# Redesigning a minibinder for phosphopantetheine adenylyltransferase

The target is phosphopantetheine adenylyltransferase from the Terrabacteria group.

Target sequence: MKVVYPGSFDPVTNGHMDIILRAAKIFDEVVVCILRNNSKRYLFDVNERIELLEELLYDYDNVKVVNYSGLLIDFVEENNIDAIIRGIRAISDYETELQYAQMNKFYSKTKVETMFMVAQPEMSYLSSSIVKEIASFGRDVSSLVPENVAKKIKDKFK

Starting minibinder: DEDEESNYSEDEDEFLREEMYGLYRLHNKRIQESLSPEQRRIAKKYFRAFLRQIKGKNAKGMARIYKRLHAAFQAELRAKGLPLQ

In silico complex, binder last:
């Protein structure tokens, strides 16, 4: 079973990594998909996000990192994806996530299913936005993100 | 409330907003392919209302507006004796 885990990963957090590594134990292949949009507020450009993720995941033979522009369902159809993985946390918008899953299934040619992975309790309030906010105040984020990310965040706020 | 909580948009909200917007546009295009001219006129009216009302809304706001306007679209079709979608 080949699954896709989409997101912005700006930056990747320990919450994202937890889900990626748990999915890698369950599924035959995990595609970490940086889904590009026209947001003006990316802290890291797409090449930086790919590099950070690849550094973290190089030891995992069944995990690959890609970027994609367009609807997730187009990626799903083009790449023979069997299911979409979404994380669910205490801060998630459950109603919108449900509608997103329903529309992806309805409008994909493959009727792709979405599988929700529940965040571990200690990561239930963790987001890239919270990491960026904390770092913007000059506070240390090394407990919230991988070490390579923590180092790069310091460079972004110099 | 959630729309006003930060000067910065939540990364997850921006992701969902962009994806859901694309899906709503795809849905509108697909239903119009199967609609009669009269149904299409009504569908376009509600989609224009949707585009006006989602300005400044996050993903949650867009989803709520879409649900309400879709129900209104179906109600107008029923009131006019037209096939529902």
């Amino acid at each position: 079973m080949k699954v896709v885990y989409p997101g912005s990963f700006d930056p990747v957090t320990n919450g994202h990594m937890d889900i990626i590594l748990r999915a890698a134990k369950i599924f035959d292949e995990v595609v970490v998909c940086i889904l590009r949009n026209n947001s003006k507020r990316y802290l890291f450009d797409v090449n930086e996000r790919i590099e950070l993720l690849e550094e973290l995941l190089y030891d995992y033979d069944n995990v690959k990192v890609v970027n994609y522009s367009g609807l997730l369902i187009d990626f799903v159809e083009e790449n023979n994806i069997d299911a979409i993985i979404r994380g669910i946390r205490a801060i998630s918008d459950y109603e919108t996530e449900l509608q997103y899953a329903q529309m992806n299934k309805f409008y994909s040619k493959t009727k792709v299913e979405t599988m929700f992975m529940v965040a571990q309790p200690e990561m239930s309030y963790l987001s890239s936005s919270i990491v960026k906010e904390i770092a913007s105040f000059g506070r240390d984020v090394s407990s919230l993100v991988p070490e390579n990310v923590a180092k790069k965040i310091k460079d972004k706020f110099k | 409330d959630e729309d006003e909580e930060s000067n910065y948009s939540e990364d997850e909200d921006e992701f969902l907003r962009e994806e859901m917007y694309g899906l709503y546009r795809l849905h509108n295009k697909r239903i119009q392919e199967s609609l009669s001219p009269e149904q299409r006129r009504i569908a376009k009216k509600y989609f224009r209302a949707f585009l006006r009302q989602i300005k400044g809304k996050n993903a949650k706001g867009m989803a709520r507006i879409y649900k309400r306007l879709h129900a209104a679209f179906q109600a107008e079709l029923r009131a006019k004796g037209l096939p529902l979608q």

Every structure and every change in binding described here is a computational prediction, unconfirmed by measurement.

## 1. E12N

The E12N variant is predicted to bind about as strongly as its parent, the starting design. Binder E12, in helix 1, forms a salt bridge with target R86 but also sits near the negative target E97. Neutral asparagine makes no lasting contact, so losing the attraction and the repulsion together may roughly cancel out. The parent stays.

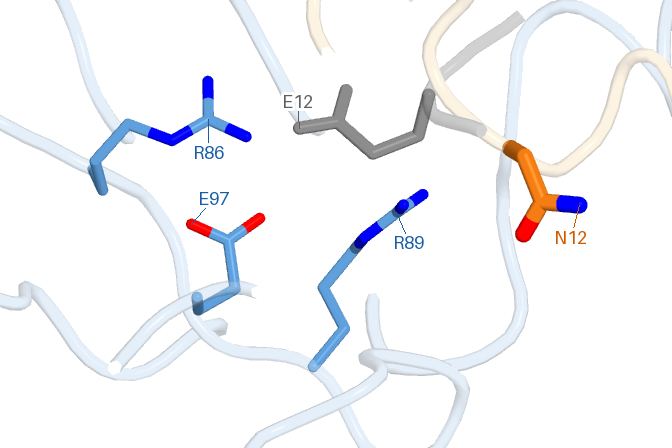
E12N near target R86, R89 and E97, with the old side chain gray, the new one orange and target residues blue. These views use one predicted model apiece and draw its polar contacts as dashes; the text follows the consensus of the predictions, so the two can differ.

## 2. E18H + E19Q

Under E18H + E19Q, predicted affinity goes up. Binder position 18 rests against target N37 either way. Next door in helix 1, Q19 keeps the glutamate's hydrogen bonds to target Y100 and the L72 backbone, and also bonds to the G70 backbone.

An amide can donate hydrogen bonds as well as accept them, which may suit this stretch of backbone better than a carboxylate, though neither substitution is tested alone. This variant becomes the parent.

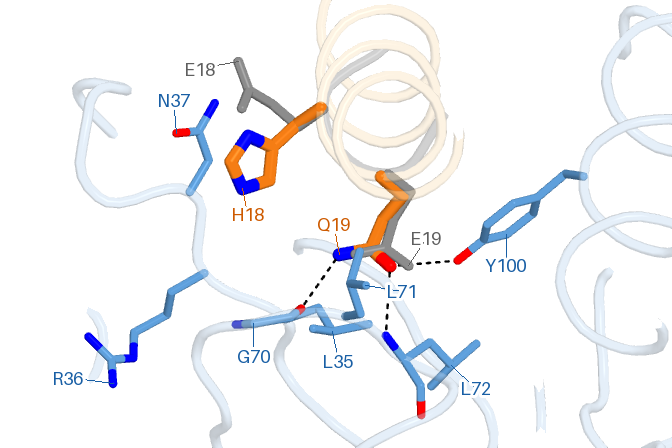
E18H and E19Q among target L35, N37, G70, L72 and Y100.

## 3. Y8A + Y24D

With Y8A + Y24D, modelled binding drops sharply. In the parent, the binder's loop residue Y8 lies against target I91, S92 and D93 and hydrogen-bonds to the D93 backbone. Binder Y24, in helix 1, bonds to target Q99 and touches M103.

The variant cannot be placed reliably on the target. Losing the broad aromatic surfaces is a plausible cause, but either substitution could be responsible. Both tyrosines stay.

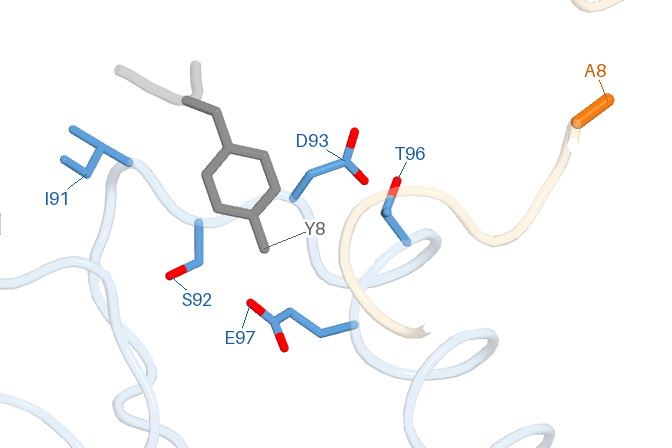
Y8A laid onto the parent's pose, beside target I91, S92 and D93.

## 4. Q19V

The predicted effect of Q19V is a large loss of binding, and no dependable bound arrangement emerges. Valine is short, branched and nonpolar, so it cannot reproduce the glutamine's hydrogen bonds to target G70, L72 and Y100. Since nothing else is substituted, this polar network looks like an anchor for helix 1. Q19 stays.

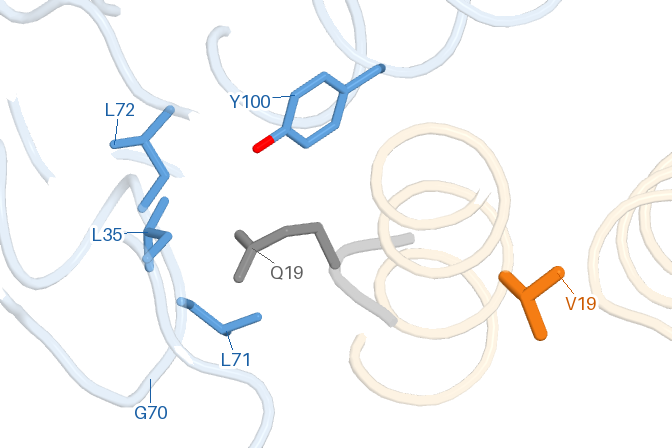
Q19V laid onto the parent's pose, near target G70, L71, L72 and Y100.

## 5. S9D + M20I

The S9D + M20I variant gains predicted strength over the parent. The binder's loop residue S9 only grazes the target, whereas D9 forms a salt bridge with target R89, rests on S127 and hydrogen-bonds to S129. In helix 1, I20 keeps the methionine's contacts with target Q99 and Y100 but lets go of T96. Binder K60, in helix 3, also picks up a salt bridge to target D93.

The new charge pairs are a likely benefit, although the less flexible isoleucine may contribute too. Both substitutions carry forward.

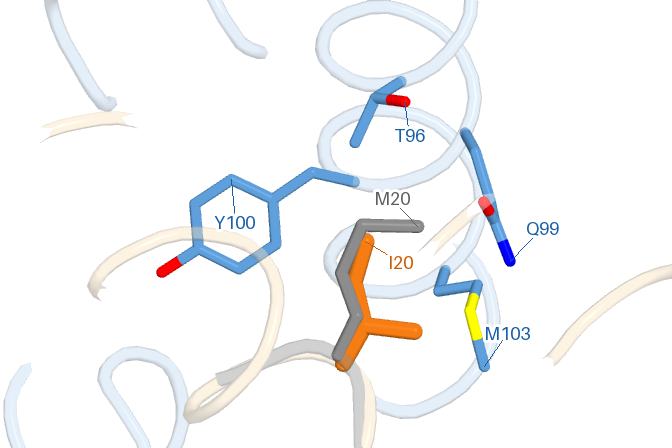
M20I beside target T96, Q99, Y100 and M103.

## 6. N28H

Under N28H, computed affinity holds steady. Neither side chain at this helix 1 position stays in contact with the target. Contacts shift elsewhere, with binder I20 trading target Q99 and Y100 for M103, but to no evident net effect. The parent is unchanged.

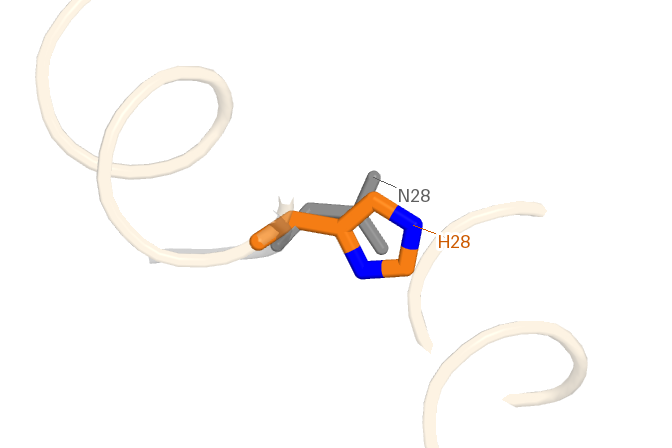
N28H, with no target residue close enough to draw.

## 7. L16K + K60R

Given L16K + K60R, predicted binding drops. Binder L16 nestles against target T96, E97 and Y100. Lysine there adds a hydrogen bond to T96 and a salt bridge to E97, but loses the Y100 contact. Binder R60 keeps the bridge to target D93 and reaches E95 as well.

The added salt bridges may not repay the cost of stripping water from a charge in the leucine's place, though the arginine's share is unknown. Neither substitution is kept.

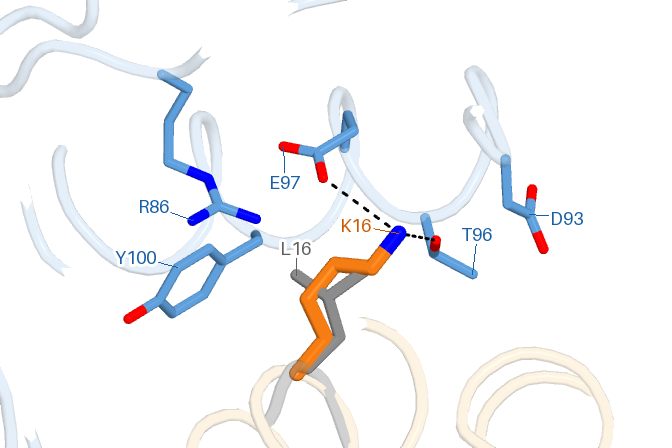
L16K near target T96, E97 and Y100.

## 8. E12L + K60H

E12L + K60H reduces modelled binding relative to the parent. Binder L12 gives up the salt bridge to target R86 and hardly reaches the surface. Binder H60 touches target E95 but no longer pairs with D93.

Removing the charge at position 12 is tolerated in variant 1, so suspicion falls on the shorter, mostly neutral histidine. Still, a leucine among charged residues could carry its own cost. The parent stands.

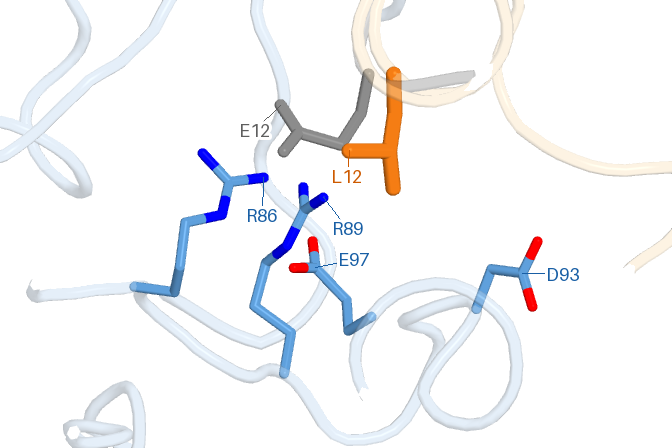
E12L among target R86, R89, D93 and E97.

## 9. E14D + L23F

The E14D + L23F variant is predicted to bind far more weakly than the parent. Binder D14 still touches target K40 and hydrogen-bonds to N37. Further along helix 1, L23 sits in a largely hydrophobic patch formed by target L71, I73, Y100, M103 and Y107. Phenylalanine touches all of these, plus N104.

These contacts do not explain so large a loss. The ring may be too bulky and nudge the helix, since binder L16 loses target E97 and binder I20 loses Q99, but E14D cannot be ruled out. Both are discarded.

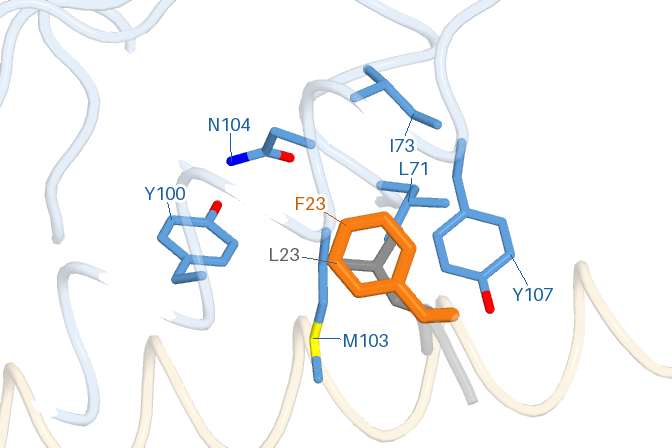
L23F against target L71, I73, Y100, M103, N104 and Y107.

## 10. Y21L

Under Y21L, expected affinity goes up. Neither residue at this helix 1 position makes a persistent contact with the target, so the interface offers no direct explanation. Leucine favors helices more than tyrosine does and might steady the binder's own fold. This variant is the new parent.

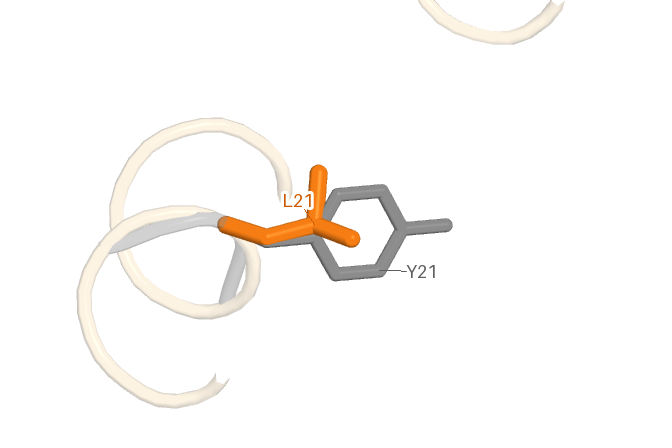
Y21L, with no target residue near enough to show.

## 11. F15E + I20L

With F15E + I20L, computed binding falls. The ring of binder F15 lies against target P6, G7, L35, R86 and Y100. Glutamate gains a salt bridge to R86 and a hydrogen bond to the target's S8 backbone, but loses P6 and Y100. Binder L20 loses target Q99, and binder Q19 no longer hydrogen-bonds to Y100.

Polar contacts seem a poor exchange for aromatic packing here, although I20L may share the blame. Neither carries forward.

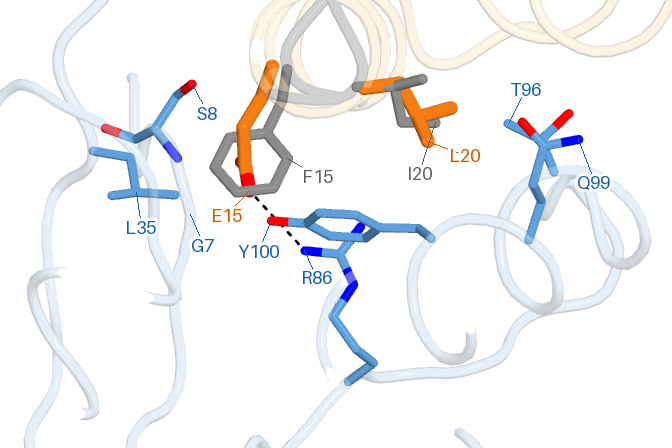
F15E and I20L near target G7, S8, L35, R86, Q99 and Y100.

## 12. D11E

D11E leaves predicted binding comparable to the parent's. Near the start of helix 1, either acid forms salt bridges with target K40 and K132, sits close to the negative D10, and bonds through its backbone to S129. The flexible lysines probably accommodate the extra length. D11 stays.

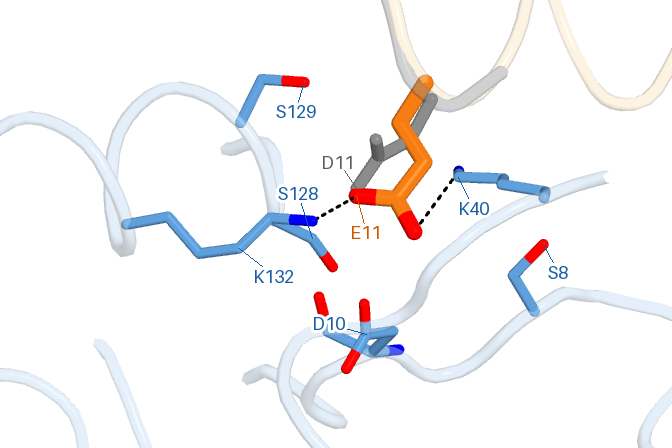
D11E beside target D10, K40, S129 and K132.

## 13. L16Y

The L16Y variant loses predicted strength against the parent. Tyrosine keeps the leucine's contacts with target T96, E97 and Y100 and adds hydrogen bonds to R86 and E97, so the contacts alone do not account for the result. Together with variant 7, it suggests that this site prefers a compact nonpolar side chain to a longer one with a polar tip. L16 stays.

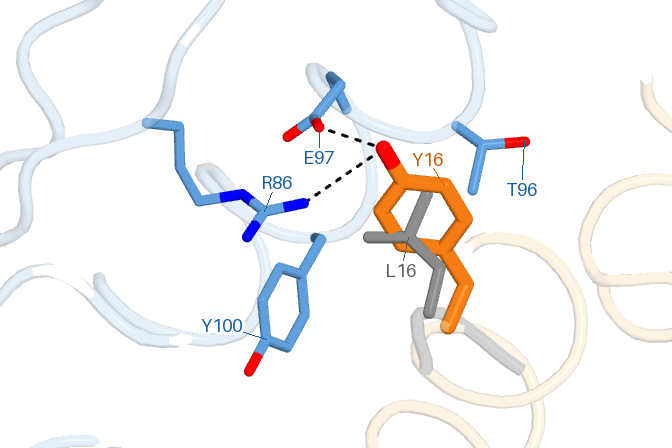
L16Y among target R86, T96, E97 and Y100.

## 14. I20K + H27V

Under I20K + H27V, modelled affinity goes down. Binder K20 keeps contact with target Q99 and Y100, adds T96, and hydrogen-bonds to Q99. Binder V27 still touches target Y107 but cannot make the histidine's hydrogen bond to it. Binder L23 also loses Y107, and K60 loses its bridge to target D93.

A looser hold on Y107, the lost bridge or a partly buried charge at position 20 could each contribute. The parent is retained.

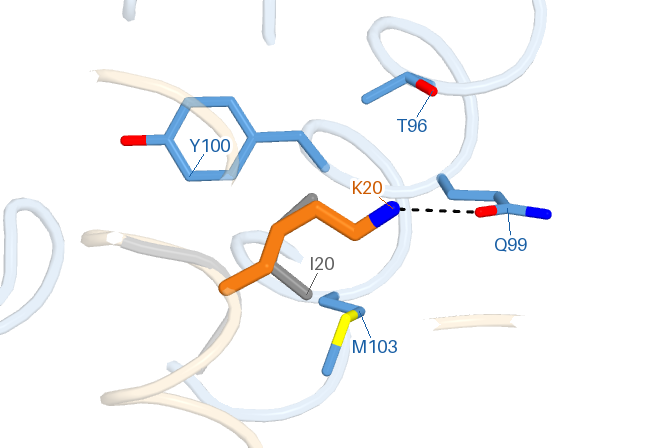
I20K near target T96, Q99, Y100 and M103.

## 15. K60N

Given K60N, predicted binding drops. From helix 3, the lysine reaches target D93 and forms a salt bridge, while the short, neutral asparagine only brushes D93, E95 and T96. This lone substitution suggests that reach and positive charge matter beside this acidic patch, consistent with variant 8. K60 stays.

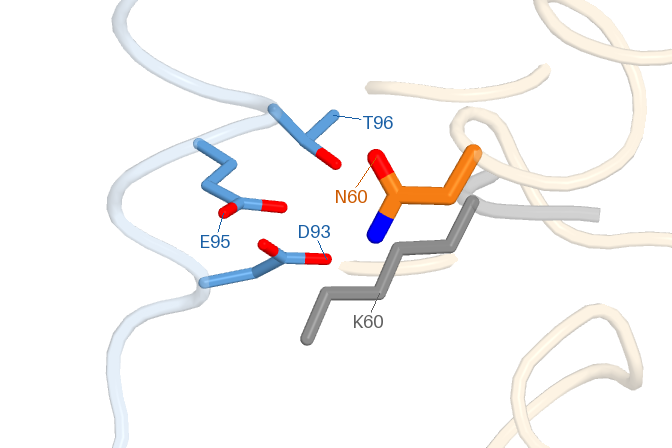
K60N beside target D93, E95 and T96.

## The final design

The best design carries S9D + E18H + E19Q + M20I + Y21L. It is predicted to bind far better than the starting design, and its interface is modelled with confidence.

Final sequence: DEDEESNYDEDEDEFLRHQILGLYRLHNKRIQESLSPEQRRIAKKYFRAFLRQIKGKNAKGMARIYKRLHAAFQAELRAKGLPLQ

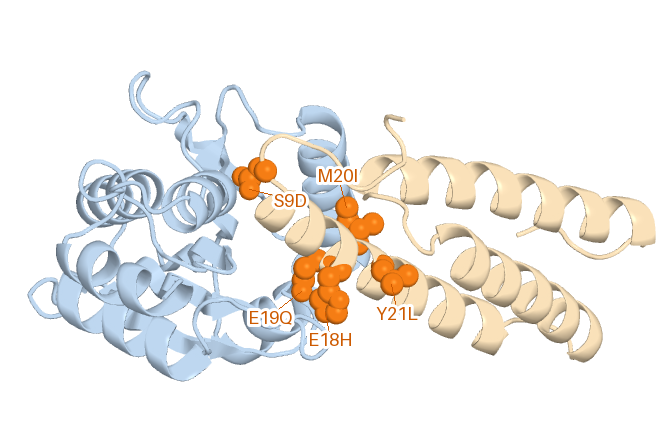
The final complex, with the target pale blue, the binder pale orange and side chains that differ from the start as orange spheres.

## What this target wants from a binder

The predictions favor a helix that gathers nonpolar side chains around target Y100: an aromatic ring at binder position 15 and medium-sized aliphatic residues at 16, 20 and 23. Among them, glutamine at 19 supplies hydrogen bonds to target Y100 and the G70 and L72 backbone. Binder Y24 and H27 extend the interface by bonding to target Q99 and Y107.

Around this core, the favored design matches charges, pairing binder D9 with target R89, an acid at 11 with target K40 and K132, and binder K60 with target D93. Positions 12 and 28 each tolerate a polar replacement, and leucine at 21 is favored despite having no steady target contact.

The predictions argue most directly against valine at 19, tyrosine at 16 and a short neutral residue at 60. Paired substitutions also caution, less conclusively, against charges at 15, 16 or 20, extra bulk at 23, and removing the tyrosines at 8 and 24. Extra hydrogen bonds and salt bridges are no guarantee of stronger predicted binding, especially where they replace a well-fitting nonpolar side chain.